Side-chain replacements in a nanobody modelled against a DUF1036 protein

The starting design was a nanobody placed against a DUF1036 domain-containing protein from Hyphomicrobiales, touching it with all three CDR loops and part of the framework. Structures and effects on binding were all judged from computer predictions of the interface, and none was measured.

Target: MTKRFAPTVIVSFWLCATTAAEADFRMCNNTSNRVSVALAYTDGRGWLSEGWWNLRASDCETLLRGPLAAQYYYIYAMDERGGEWKGKAFMCTRDREFRIDGREDCFARGFDRTGFFEIDTGRDAKNWTVQLTDPTSTTAR

Starting nanobody: QVQLQESGGGLVQAGGSLRLSCAASGSISGFSVITWYRQAPGKQREWVATMWDDGVTSYASSVEGRFTLSRDNAKNTVYLQMNSLKPEDTAVYYCNLWLSARNYWGQGTQVTVSS

The two are predicted to dock like this:
Amino acid sequence: MTKRFAPTVIVSFWLCATTAAEADFRMCNNTSNRVSVALAYTDGRGWLSEGWWNLRASDCETLLRGPLAAQYYYIYAMDERGGEWKGKAFMCTRDREFRIDGREDCFARGFDRTGFFEIDTGRDAKNWTVQLTDPTSTTAR
Amino acid sequence: QVQLQESGGGLVQAGGSLRLSCAASGSISGFSVITWYRQAPGKQREWVATMWDDGVTSYASSVEGRFTLSRDNAKNTVYLQMNSLKPEDTAVYYCNLWLSARNYWGQGTQVTVSS
Repeated sequence: MTKRFAPTVIVSFWLCATTAAEADFRMCNNTSNRVSVALAYTDGRGWLSEGWWNLRASDCETLLRGPLAAQYYYIYAMDERGGEWKGKAFMCTRDREFRIDGREDCFARGFDRTGFFEIDTGRDAKNWTVQLTDPTSTTAR
Repeated sequence: QVQLQESGGGLVQAGGSLRLSCAASGSISGFSVITWYRQAPGKQREWVATMWDDGVTSYASSVEGRFTLSRDNAKNTVYLQMNSLKPEDTAVYYCNLWLSARNYWGQGTQVTVSS
């Protein structure tokens, strides 16, 4: 009598197959320079700032995974040739990798006070991609 | 407050070498971006080279292959090794430091390359 080997079919149901590009806050570096990025936003209980993400020229990175929790996000960035993306929304930052609660009293808490620019994702957005292009100021050509 | 001091400039013959130093009064081992610029008389300031805190470097095409960045974190100093110098490298060289979002400049050091 021949013994038949029944193939073991492992059916893996992966819910994560439905995720990817639909639910993230992403940044694309549309410049020819390496950039470093800090992000600020509110998680519903208070303000948060985080840094630093380093993006090579022409690369994209996911900064926050999952559905957008807010309409407004805030970005500060700098590049390797003196370019800077900044604005008038002041947040706390520091000179190393960080995750800082609150945006008040930055100096008193030993942080820097840094101007971020605002991103309005709209009321109903589930995901967003920021395209960095021309810096808002430069120190050299 | 951080202060930067460039040194190592001088007069050198074409084909020669110099090493510039940028010494900082505080630590540069945290998040930092150190950049060299140069300015020749009558010209705009020109980007030369950049070193990131994770050791990634970038160079202007006019100096790539001839100039090399390095650093000594114990001395809070970044070095620019300049080899195969040409008369067109003649300029005042400036060191610039981004420490977080804070920006600092040195006073500059003169490099003169004679033919």

Numbering runs sequentially along each chain, without an antibody scheme. In CDR1, Phe31 lay against the target's Ser36, Trp52, Met78 and Asp95. CDR2 gathered around target Arg34 and Glu80, while CDR3 reached target Met78, Glu84, Asp95 and Asp112. Every replacement below was in the nanobody, and each mutant was built from and compared with the best design so far, called the template.

The mutant with Phe31Thr, Thr35Asn and Leu99Phe was expected to reduce affinity sharply. No reliable binding pose emerged. Threonine probably could not cover the surface that Phe31 had, although the added bulk at position 99, beside target Asp95, may also have mattered. Thr35 had only grazed target Glu80.

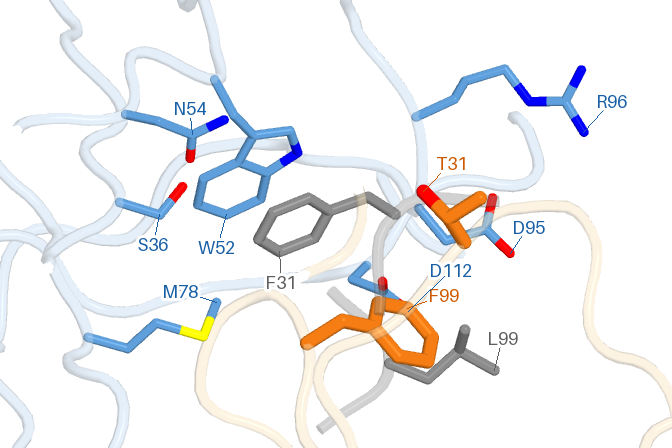
Phe31Thr and Leu99Phe overlaid on the template's pose near target Trp52, Met78 and Asp95, with old side chains gray, new ones orange and target residues blue. In every panel, a dashed line is a polar contact in that particular model; the text counts only contacts that most of the models share.

Thr50Ser with Ser58Ala was expected to lower affinity greatly, leaving the pose uncertain. Both CDR2 residues had hydrogen-bonded to target Glu80, Thr50 to its backbone. Serine lacks threonine's methyl group and alanine has no hydroxyl, so the pair plausibly loosened the hold on this glutamate.

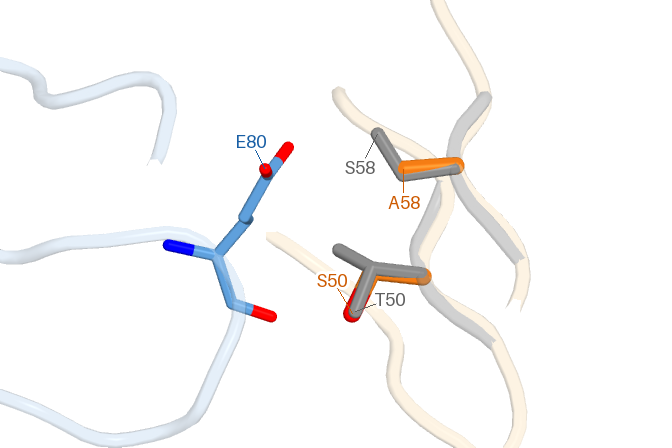
Thr50Ser and Ser58Ala overlaid on the template's pose beside target Glu80.

Ser32Met and Asn103Gln together were expected to enhance affinity greatly, and this mutant became the template. Neither original residue had made steady contact. Met32 in CDR1 now packed against target Trp52 and Asp95, Gln103 in CDR3 hydrogen-bonded to target Thr139, and the nanobody's Val33 came to rest on target Met78. Flexible, nonpolar methionine suits an aromatic neighbour, but either longer side chain could have contributed.

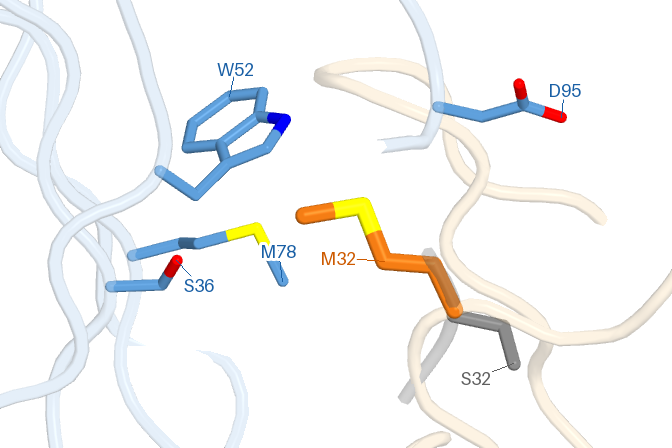
Ser32Met with target Ser36, Trp52, Met78 and Asp95.

With Val33Phe and Ser58His, affinity was expected to rise, and both were carried forward. Valine had touched only target Met78, whereas the phenylalanine ring extended across Met78, Asp79 and Glu80. His58 preserved serine's hydrogen bond to target Glu80 and added packing against it and Arg34. The two rings appeared to fill space that the smaller residues had left open.

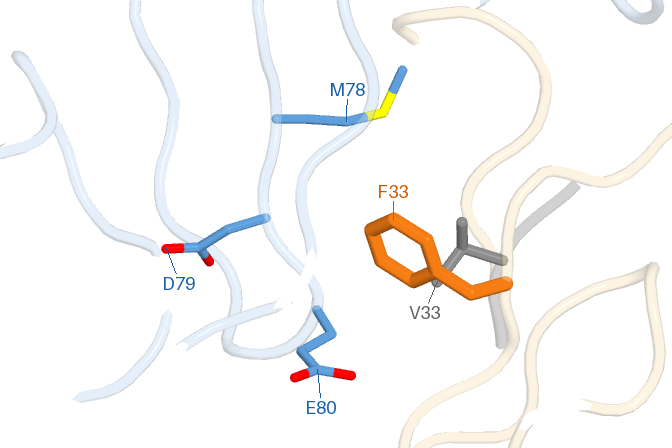
Val33Phe with target Met78, Asp79 and Glu80.

Combining Gly30Ser, Leu99Pro and Gln103Asp was expected to enhance affinity, making this the new template. Leu99 had leaned on target Asp95, while Pro99 also reached target Trp52 and Met78 and may have stiffened CDR3. Ser30, like glycine, only brushed the target, though nearby Met32 gained contact with target Arg96. Asp103 gave up the bond to target Thr139, which was evidently dispensable in this combination.

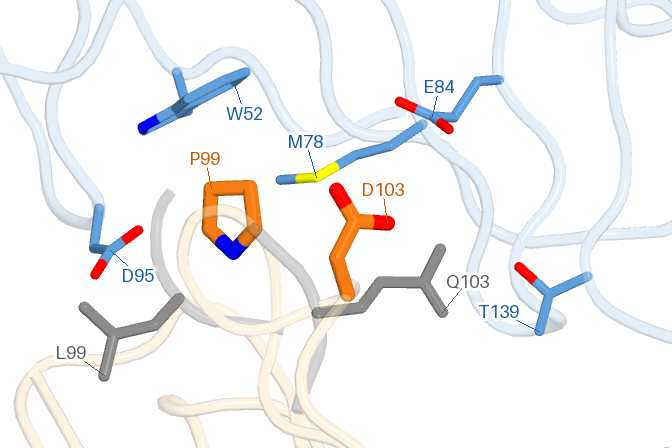
Leu99Pro and Gln103Asp with target Trp52, Met78, Glu84, Asp95 and Thr139.

A large loss of affinity was expected from Met32Tyr with Arg102Ile. The complex could not be placed confidently. In the template, Met32 fitted among target Trp52, Met78 and Arg96, and Arg102 formed a salt bridge with target Glu84. Isoleucine could not supply that charge, and a rigid tyrosine may have fitted poorly where methionine could bend.

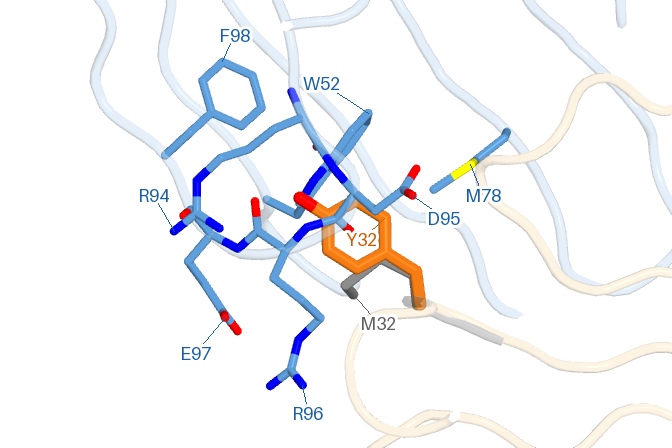
Met32Tyr overlaid on the template's pose near target Trp52, Met78 and Arg96.

Ser29Trp and Ser30Trp were expected to leave affinity about the same, so the template stayed. Trp30 packed on target Arg96, but Trp29 lost the backbone hydrogen bond that Ser29 had made to it, and the salt bridge from the nanobody's Asp53 to Arg96 disappeared. This edge of CDR1 seemed to have room for bulk, with gains and losses roughly cancelling.

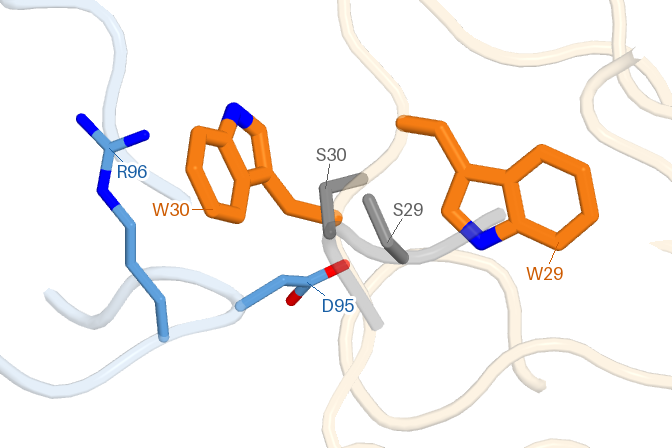
Ser29Trp and Ser30Trp with target Asp95 and Arg96.

For Ser30Lys with Pro99Asp, affinity was expected to fall steeply. No dependable pose was found. Aspartate put a negative charge where proline had met the target's nonpolar Trp52 and Met78 and its acidic Asp95, a likely mismatch. Lysine may also have been repelled by target Arg96.

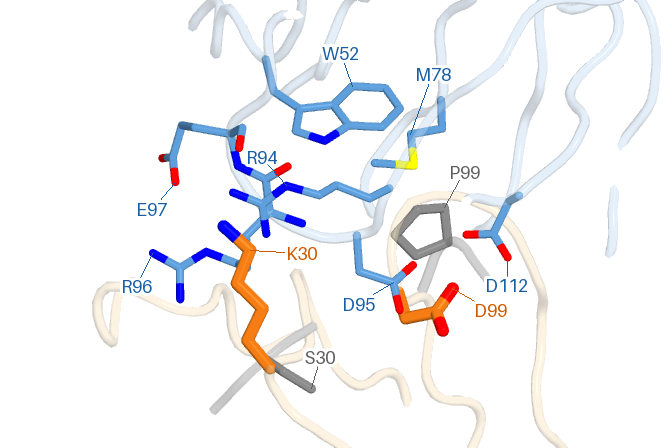
Pro99Asp and Ser30Lys overlaid on the template's pose near target Trp52, Met78, Asp95 and Arg96.

Phe31Tyr, Asp53Ser and Pro99Arg were together expected to reduce affinity substantially. Tyr31 still packed on target Asp95, but Ser53 lost aspartate's salt bridge to target Arg96. Arg99 hydrogen-bonded to target Thr114 in place of proline's packing on Trp52, Met78 and Asp95. The nanobody's Met32 also let go of target Met78 and Arg96, suggesting that one new polar bond was poor compensation for a loosened centre.

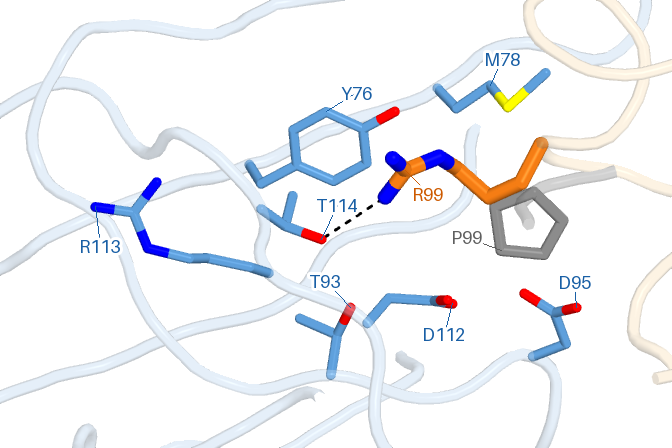
Pro99Arg with target Met78, Asp95, Asp112 and Thr114.

Pairing Phe33Gly with Thr35Val was expected to cut affinity heavily, and the pose became doubtful. Glycine removed the entire ring that had covered target Met78, Asp79 and Glu80. That seemed a likelier cause than the similarly sized valine at a position of marginal contact, though the two were not tested separately.

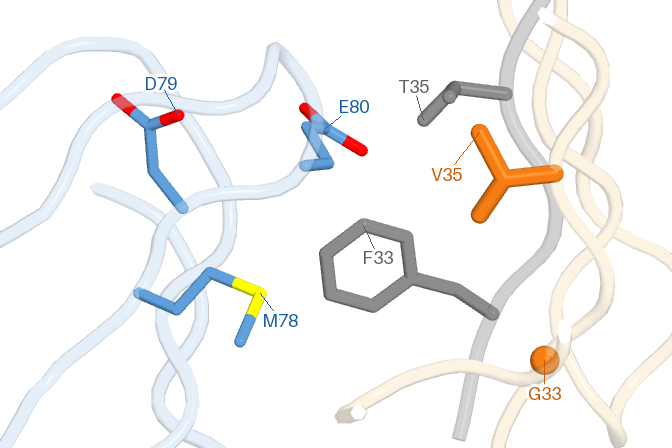
Phe33Gly and Thr35Val with target Met78, Asp79 and Glu80.

Much weaker affinity was expected with Ser30Arg and Asp54Leu, which gave no trustworthy pose. Leucine could not maintain the salt bridge from Asp54 to target Arg34. Arginine at position 30, like lysine earlier, brought positive charge near target Arg96, so both replacements may have worsened the electrostatic match.

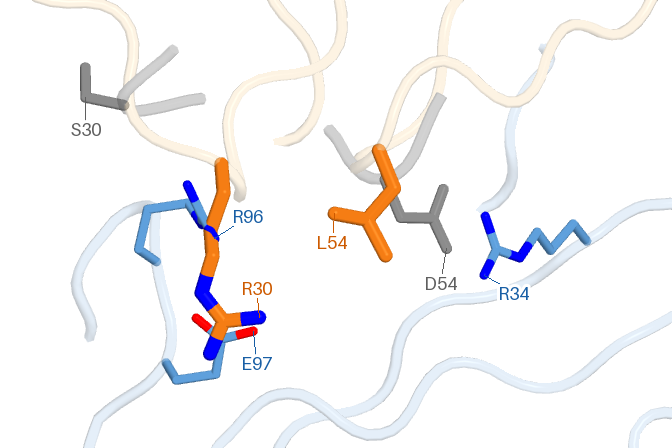
Ser30Arg and Asp54Leu overlaid on the template's pose near target Arg34, Arg96 and Glu97.

Thr35Lys with Trp52Glu was expected to reduce affinity severely. The nanobody had no well-defined placement. Its Trp52 had packed on target Arg34, Ser36 and Glu80 while hydrogen-bonding to Glu80. Glutamate offered neither the broad ring nor the hydrogen-bond donor, and probably faced a like charge. Any attraction between Lys35 and target Glu80 was insufficient to offset this.

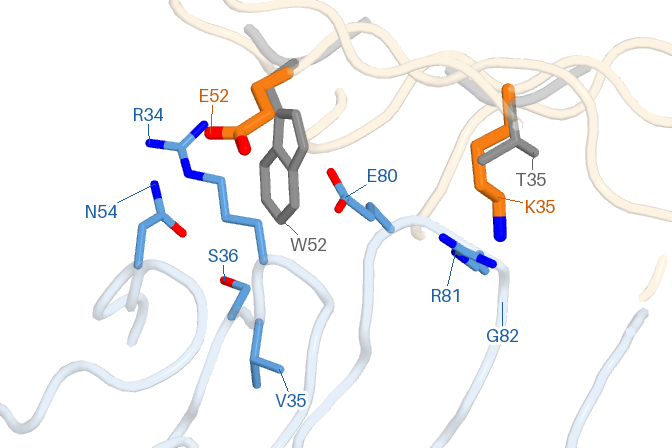
Trp52Glu and Thr35Lys overlaid on the template's pose near target Arg34, Ser36 and Glu80.

From Phe33Gln and Pro99Leu, a major drop in affinity was expected. The binding arrangement was unresolved. Both original residues had touched target Met78. Leucine had served at position 99 in earlier templates, so the polar glutamine was a plausible culprit, perhaps compounded by losing proline's wider contact.

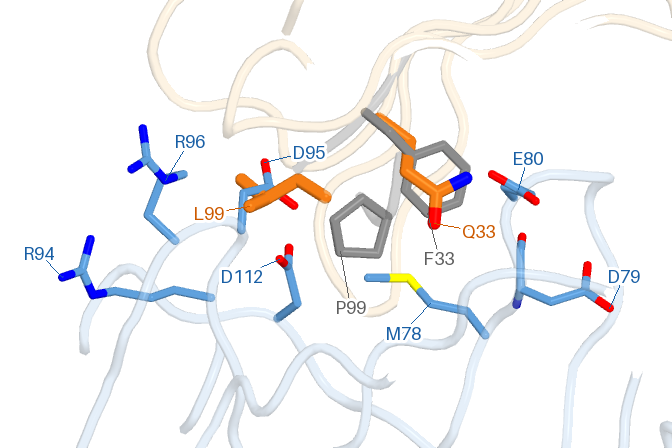
Phe33Gln and Pro99Leu overlaid on the template's pose near target Met78, Glu80 and Asp95.

The Phe33Asn and Thr50Tyr mutant was expected to have greatly reduced affinity and lacked a convincing pose. Small, polar asparagine was unlikely to reproduce the ring's packing. Tyrosine may have crowded the spot where Thr50 bonded to the backbone of target Glu80.

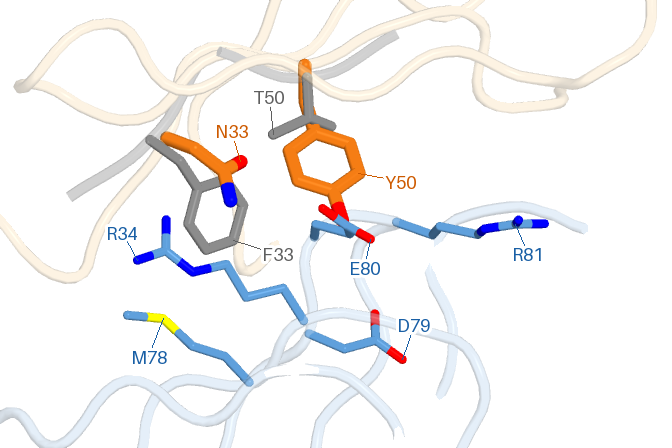
Thr50Tyr and Phe33Asn overlaid on the template's pose near target Met78, Asp79 and Glu80.

Introducing Pro99Arg and Ser100His was expected to weaken affinity considerably, with no secure pose. Ser100 had hydrogen-bonded to target Asp95 through both backbone and side chain, a geometry that bulkier histidine may have disturbed. Arginine again displaced the compact proline, and having an acidic target residue nearby was apparently not enough to favor it.

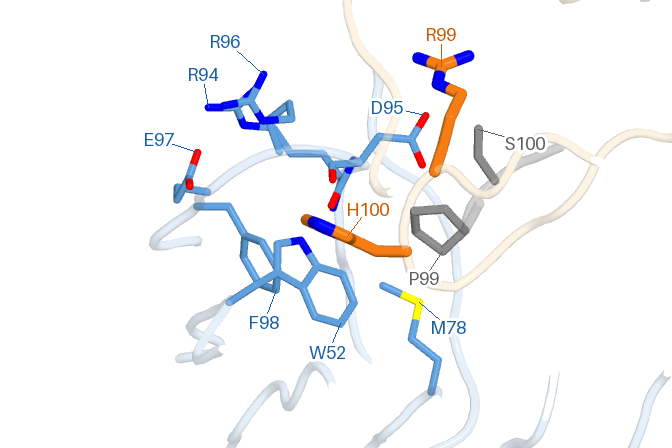
Ser100His and Pro99Arg overlaid on the template's pose near target Trp52, Met78 and Asp95.

The best design overall was the template carrying Gly30Ser, Ser32Met, Val33Phe, Ser58His, Leu99Pro and Asn103Asp, the last reached by way of glutamine. Its interface was modelled with confidence, and it was expected to have much higher affinity than the starting design.

Final nanobody: QVQLQESGGGLVQAGGSLRLSCAASGSISSFMFITWYRQAPGKQREWVATMWDDGVTHYASSVEGRFTLSRDNAKNTVYLQMNSLKPEDTAVYYCNLWPSARDYWGQGTQVTVSS

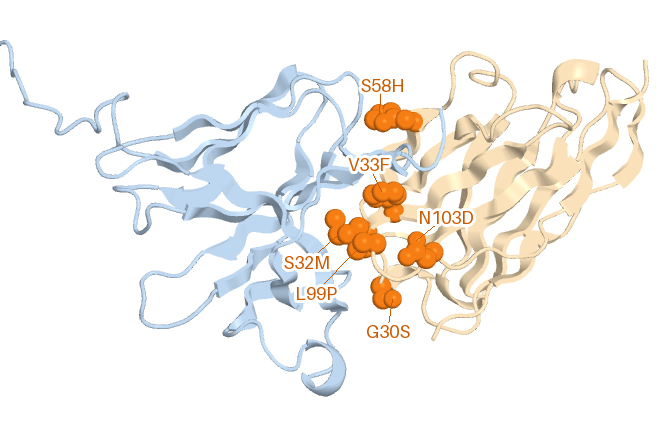
The whole final complex, with the target pale blue, the nanobody pale orange and side chains that differ from the start as orange spheres.

The predictions favored nonpolar cover for target Trp52 and Met78, supplied by a flexible Met32, an aromatic Phe33 and a compact Pro99, with the nanobody's Trp98 alongside. Around target Glu80 they favored hydrogen-bonding side chains that also pack, namely the nanobody's Thr50, Trp52 and His58. Target Asp95 was met by the ring of Phe31 and the small, polar Ser100. Opposite charges completed the interface, with nanobody Asp53, Asp54 and Arg102 pairing with target Arg96, Arg34 and Glu84, respectively.

Because replacements always came in groups, individual preferences remained inferences. The predictions argued against glycine or polar residues at nanobody position 33, charge at 99, positive charge at 30, and removing the salt bridges or the hydrogen bonds to target Glu80. Bulk at positions 29 and 30 was tolerated without benefit, and the expected gains came with closer packing around target Trp52, Met78 and Glu80.